A minibinder against ferrous iron transport protein A

The starting design is a 93-residue helical minibinder, modelled against ferrous iron transport protein A from Eubacteriales. Every structure here is a prediction, and every verdict on binding is computed from those structures rather than measured.

Target: MKVTDIIGFKLGDAKSALSSCGIKNYYITVTSSPRLKCDDYDDDYRVVAIRKDRVKEFEMIICKPL

Starting design: SNHIPAKNMPPSVKKIFRALTEMFENAKKAKKKAKLVKKLLKKHAKSVIILKDILEFVQIKIAHAEIFGKDGLKNIKLGKKLAKKIKKLLAAQ

Folding the sequences together gives this model.
Amino acid sequence: MKVTDIIGFKLGDAKSALSSCGIKNYYITVTSSPRLKCDDYDDDYRVVAIRKDRVKEFEMIICKPL
Amino acid sequence: SNHIPAKNMPPSVKKIFRALTEMFENAKKAKKKAKLVKKLLKKHAKSVIILKDILEFVQIKIAHAEIFGKDGLKNIKLGKKLAKKIKKLLAAQ
């Protein structure tokens, strides 16, 4: 599985897919409007981008659904 | 929710999501990726669930791009054009 395959997933599904492949080396960044002041998120957020920073580590960028 | 479960997501839909992200993040590739998305969308022209899921993703990317504005208006215009096409396909159902 390529980690970019989770782009477009709901966060809950993305976490399940990564866990099924034994991939644990990632962190989540919430991106939202400046008018939305909440860093809280839930499993209905959507994966909108993947950024690879380092060996075996990636940033999963998520956004609140509309 | 009307979203496609990960277990049932067709490879062509995965390609659409990747191409959309590249379209919004890479201005040099944006026209090529938009063309790829249009081609792949034809495979799903009659699936309301898939079209709604892709439309929401495109609308999220447009809203984000309008707020943070790094990649210029070209990517936003291409995204809005794709959203209109998807809305037309949905209206034809």

The binder's N-terminal loop lies against target F9, K10 and D13. On helix 1, binder F17 and T21 rest on the patch formed by target I7, G8 and A49, while binder R18 and E25 form salt bridges with target D5 and R51. Helix 3 runs across the target's strands: its D53 and E56 pair with target R46, its F57 and I60 cover the surface around target V48 and C63, and its K61 and H64 make hydrogen bonds. Each step alters the parent, the best design so far.

1. It seems from the prediction that S1D+H3F, placed in the parent, is unfavorable to binding. Binder H3 hydrogen-bonds to target R46; phenylalanine lies against target F9, K10 and R46 but cannot make that bond. Binder I60 also loses touch with R46, and the new D1 finds no lasting partner. The missing hydrogen bond may be the cost, though neither substitution is tested alone.

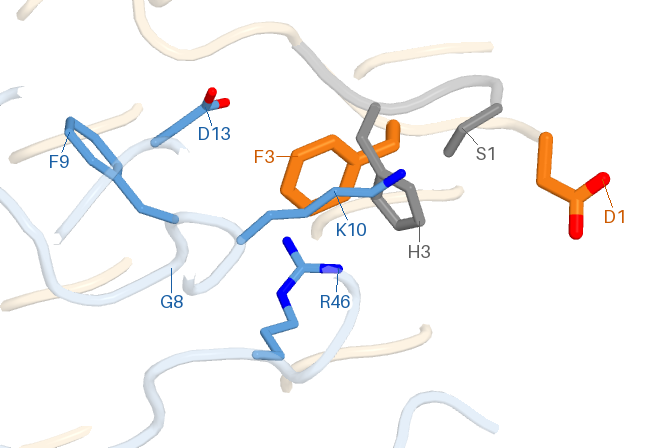
H3F and S1D near target F9, K10 and R46, with old side chains gray, new ones orange and target residues blue. These views use one predicted model apiece and draw its polar contacts as dashes; the text counts only contacts that most of the models share.

2. Carrying K14P+E56F, the binder is predicted to attach far less firmly. No reliable bound arrangement emerges, so the explanation rests on the parent. There, binder E56 pairs with target R46 and hydrogen-bonds to the backbone of target L66, neither of which phenylalanine can do. Binder K14 only grazes target D5, but proline could disturb helix 1.

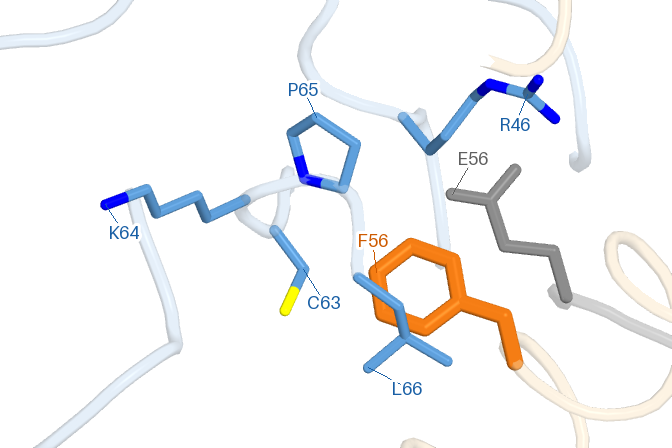
E56F beside target R46, C63 and L66.

3. The sequence containing F17V+E25D binds more loosely in the model. The binder shifts, and the small V17 meets target F9 instead of covering I7 and G8. Binder E25's salt bridge to target R51 gives way to an aspartate near the like-charged target D5. Binder R18 and T21 lose contacts too, suggesting that shortening these side chains unseats helix 1.

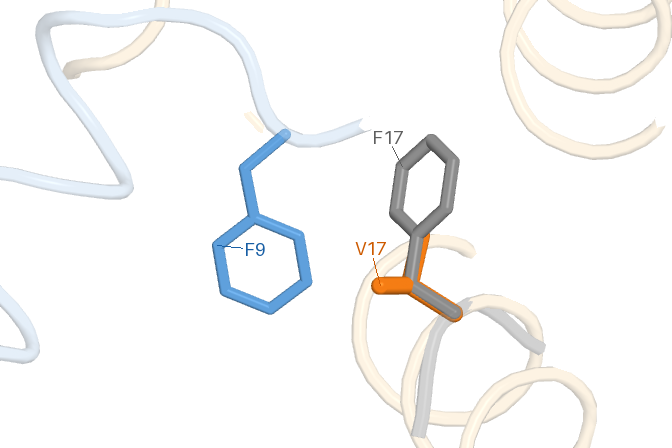
F17V near target F9, with the old binder laid onto the new pose.

4. In the parent, I60L appears favorable to predicted binding, and it is carried forward. Binder L60 touches target R46, C63 and L66, just as isoleucine does, so the contacts do not explain the gain. Leucine branches farther from the backbone and may suit both the helix and this surface better.

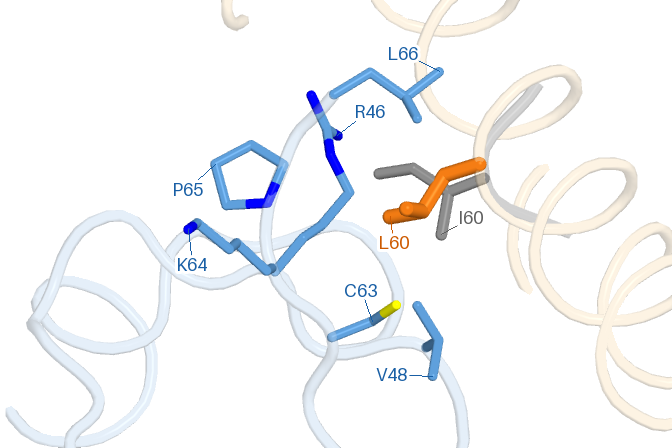
I60L among target R46, V48, C63 and L66.

5. With K14M+L60V, the binder is expected to attach much less firmly. Methionine rests on target D5 as the lysine does. Valine keeps target C63 and L66 but no longer reaches R46, which suggests it is too short for this site.

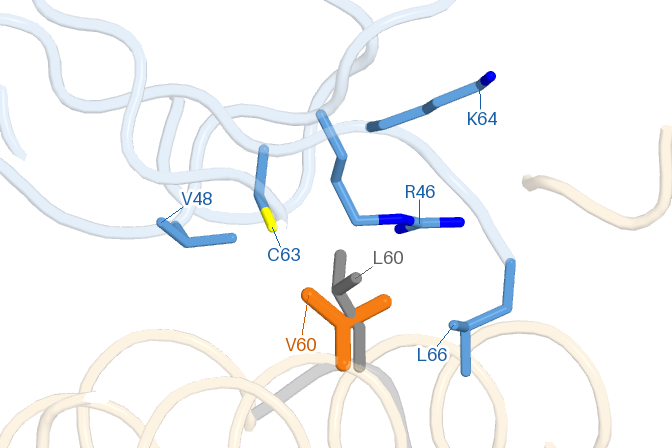
L60V facing target R46, C63 and L66.

6. The sequence containing V58T+L78K is predicted to bind more tightly and becomes the parent. Neither position, in helices 3 and 4 respectively, holds a steady contact with the target before or after. Elsewhere, binder I67 gains a backbone hydrogen bond to target R51 and contact with target I61, while binder T21 lets go of target V48 and A49. The benefit is presumably indirect, perhaps a small resettling of the helices.

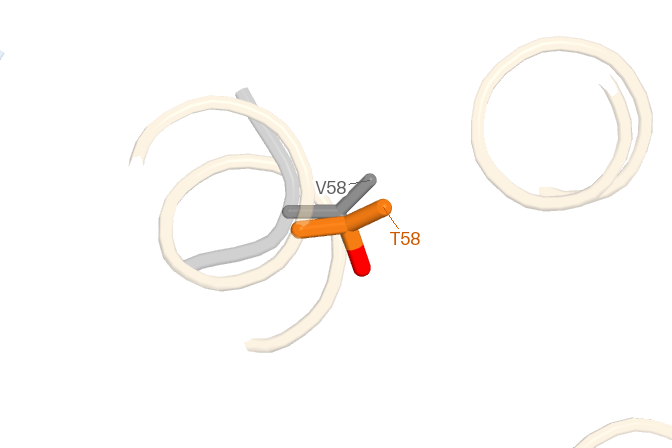
V58T, with no target residue close enough to be drawn.

7. S1Q+D53E seems unfavorable to binding in the modelled complex. Binder position 1 stays free of the target, and E53 preserves the salt bridge with target R46. However, binder F57 loses its contact with that arginine. The longer acid may hold R46 in a less useful position.

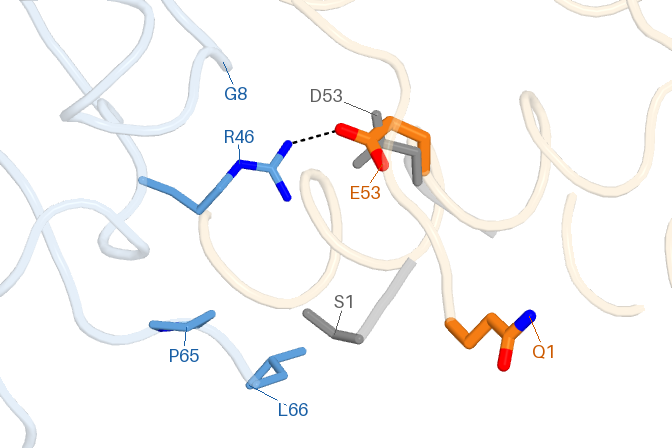
D53E and S1Q, shown with target G8, R46 and L66.

8. Carrying K61L+H64R, the binder is computed to attach more firmly, and both substitutions are kept. Binder position 61 trades a hydrogen bond to the backbone of target V48 for nonpolar contact with that valine. Where binder H64 rests on target T31, S32 and C63, arginine hydrogen-bonds to both the side chain and backbone of T31 and still touches C63. Binder L60 now reaches V48 and binder T21 regains V48 and A49, although T21 leaves target I7 and binder E56 and Q59 stop resting against target L66. Better cover of V48 and a polar anchor beside it plausibly share the gain.

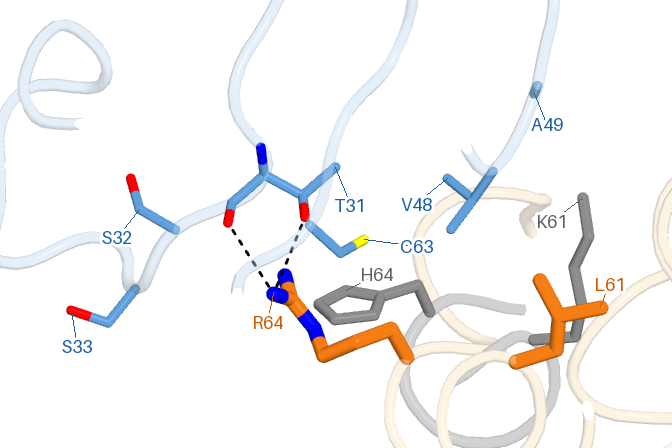
H64R and K61L beside target T31, S32, V48 and C63.

9. The sequence containing P5R+A6N binds with about the same predicted tightness, so the parent stays. In the binder's loop, R5 gains a salt bridge with target D13, while N6 keeps target F9 but loses the alanine's contact with D13. The effects may cancel, or this edge may contribute little.

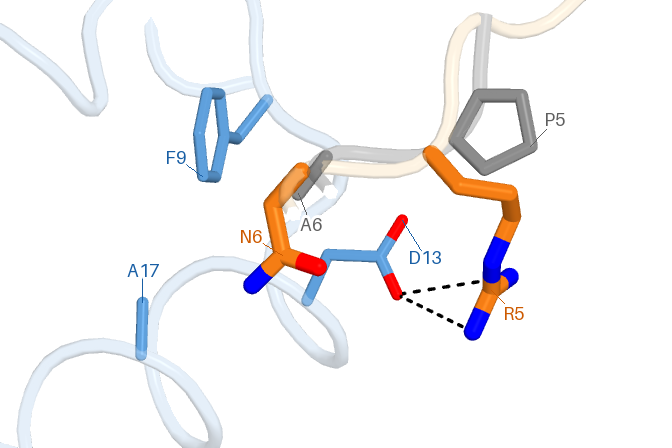
A6N and P5R near target F9 and D13.

10. Placed in the parent, L60W+R64H looks strongly unfavorable to predicted binding. Tryptophan reaches target T31 but gives up R46 and L66, and binder L61 loses target V48. Histidine bonds to target S32 in place of the arginine's hold on T31. An oversized ring and a shorter polar side chain could both contribute.

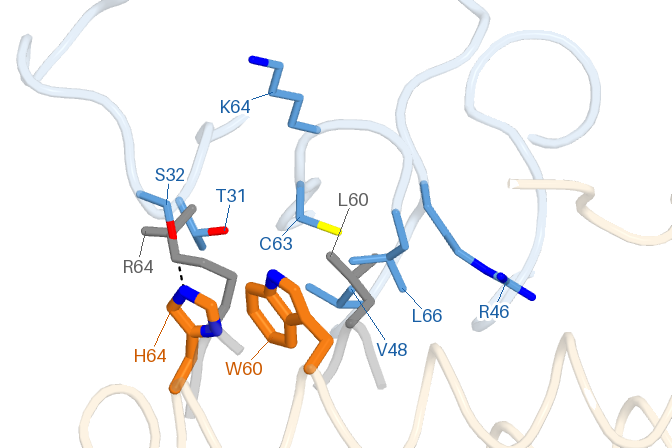
L60W and R64H among target T31, S32, R46, V48 and C63.

11. With R18V+A63T, the binder is expected to attach about as firmly, and the pair is not kept. Binder V18 loses the salt bridge with target D5 and only brushes T4 and I7, while binder T63 settles against target L66. Either the salt bridge is worth little or the new contact offsets it.

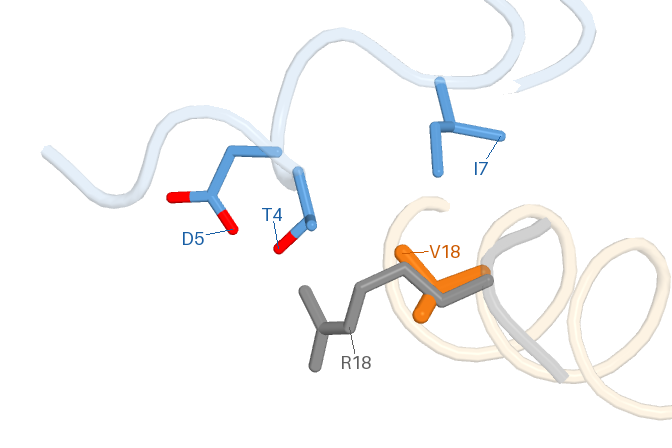
R18V beside target T4, D5 and I7.

12. The sequence containing L60F+I76K binds far more loosely in the prediction. Like tryptophan, phenylalanine gains target T31 and loses R46, and binder L61 again comes away from target V48. The repeated pattern suggests that an aromatic ring crowds this site. Binder position 76 makes no steady target contact, but a lysine there could unsettle the binder's fold.

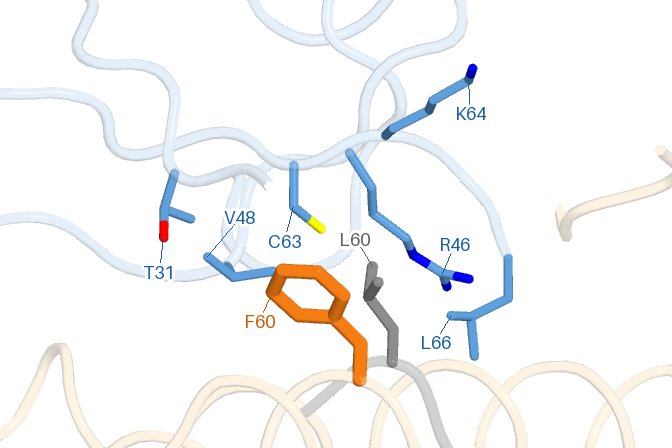
L60F among target T31, R46, V48, C63 and L66.

13. K14M alone seems inconsequential for predicted binding, and the parent is unchanged. Both side chains lie against target D5 and F9, so the charge appears dispensable. Although the parent has changed since step 5, this points to L60V as the likely cause of that loss.

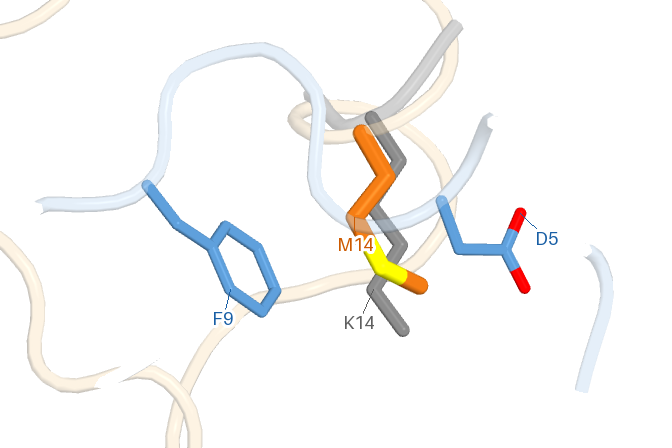
K14M against target D5 and F9.

14. Carrying K14Y+F68I, the binder attaches with roughly equal firmness in the model, and neither substitution is adopted. Tyrosine keeps the contacts with target D5 and F9. Binder I68 gives up target A49 and only skims T31 and S32, binder I67 moves from target T31 to S33, and binder R64 and K70 approach the like-charged target R51. This end of helix 3 apparently tolerates some rearrangement.

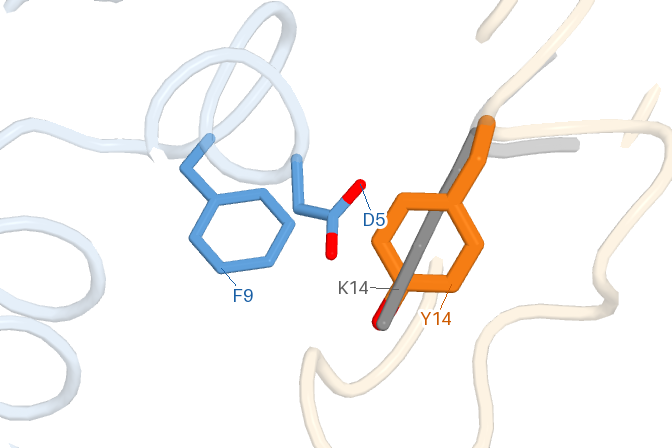
K14Y against target D5 and F9.

15. The sequence containing K14R+R18E is predicted to bind about as tightly, leaving the parent in place. Binder R14 also rests on target D5 and F9. Binder E18 replaces the salt bridge to target D5 with one to target K2 and hydrogen-bonds to target T4. With both charges on offer nearby, the target seems able to accommodate the reversal.

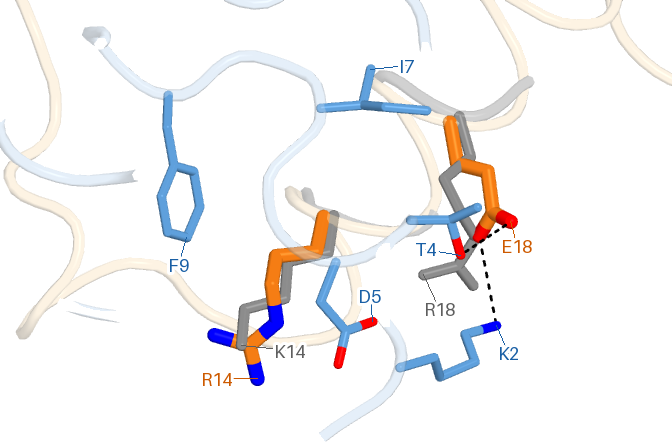
R18E and K14R near target K2, T4, D5 and F9.

16. It seems that T21I+R64L is highly unfavorable to computed binding. Binder I21 touches target I7 and V48 but cannot make the threonine's hydrogen bond to the V48 backbone. Binder L64 touches target T31, V48 and C63 but forfeits the bonds to T31. The binder shifts, and its L60, I67 and F68 each lose contact. The polar groups probably help position the helices, though their separate shares are unknown.

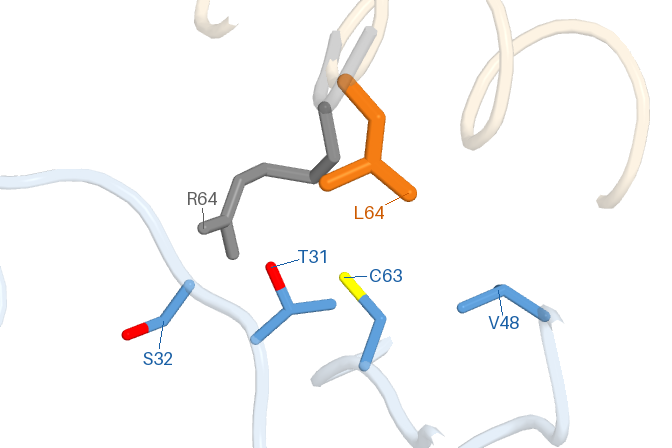
R64L beside target T31, V48 and C63.

The best design is the one from step 8, carrying V58T+I60L+K61L+H64R+L78K. Its interface is modelled with confidence, and it is predicted to bind far better than the start.

Final design: SNHIPAKNMPPSVKKIFRALTEMFENAKKAKKKAKLVKKLLKKHAKSVIILKDILEFTQLLIARAEIFGKDGLKNIKKGKKLAKKIKKLLAAQ

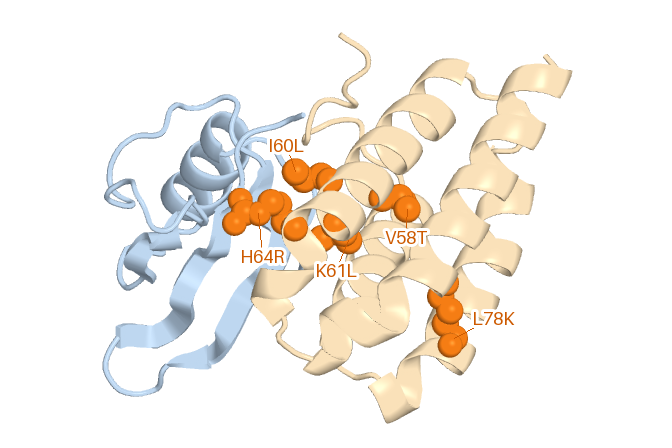
The final complex, with the target pale blue, the binder pale orange and side chains that differ from the start as orange spheres.

The predictions favor a closely fitted nonpolar center over target I7, G8, V48 and C63, supplied by binder F17, F57, L60 and L61. Leucine at 60 is the clearest preference: it improves on isoleucine, and designs with valine or an aromatic ring there fare much worse. Around this center, the favored designs keep polar anchors, with binder T21 on the backbone of target V48, binder R64 on target T31, and the short acid D53 on target R46. Most of this evidence comes from paired substitutions.

Binder positions 5, 6, 14, 18, 63 and 68 appear more forgiving, and new salt bridges at the rim bring no net predicted gain. The models argue against crowding the center, shrinking F17 and E25 together, replacing hydrogen-bonding side chains at 3, 21, 56 or 64 with nonpolar ones, and risking proline in helix 1.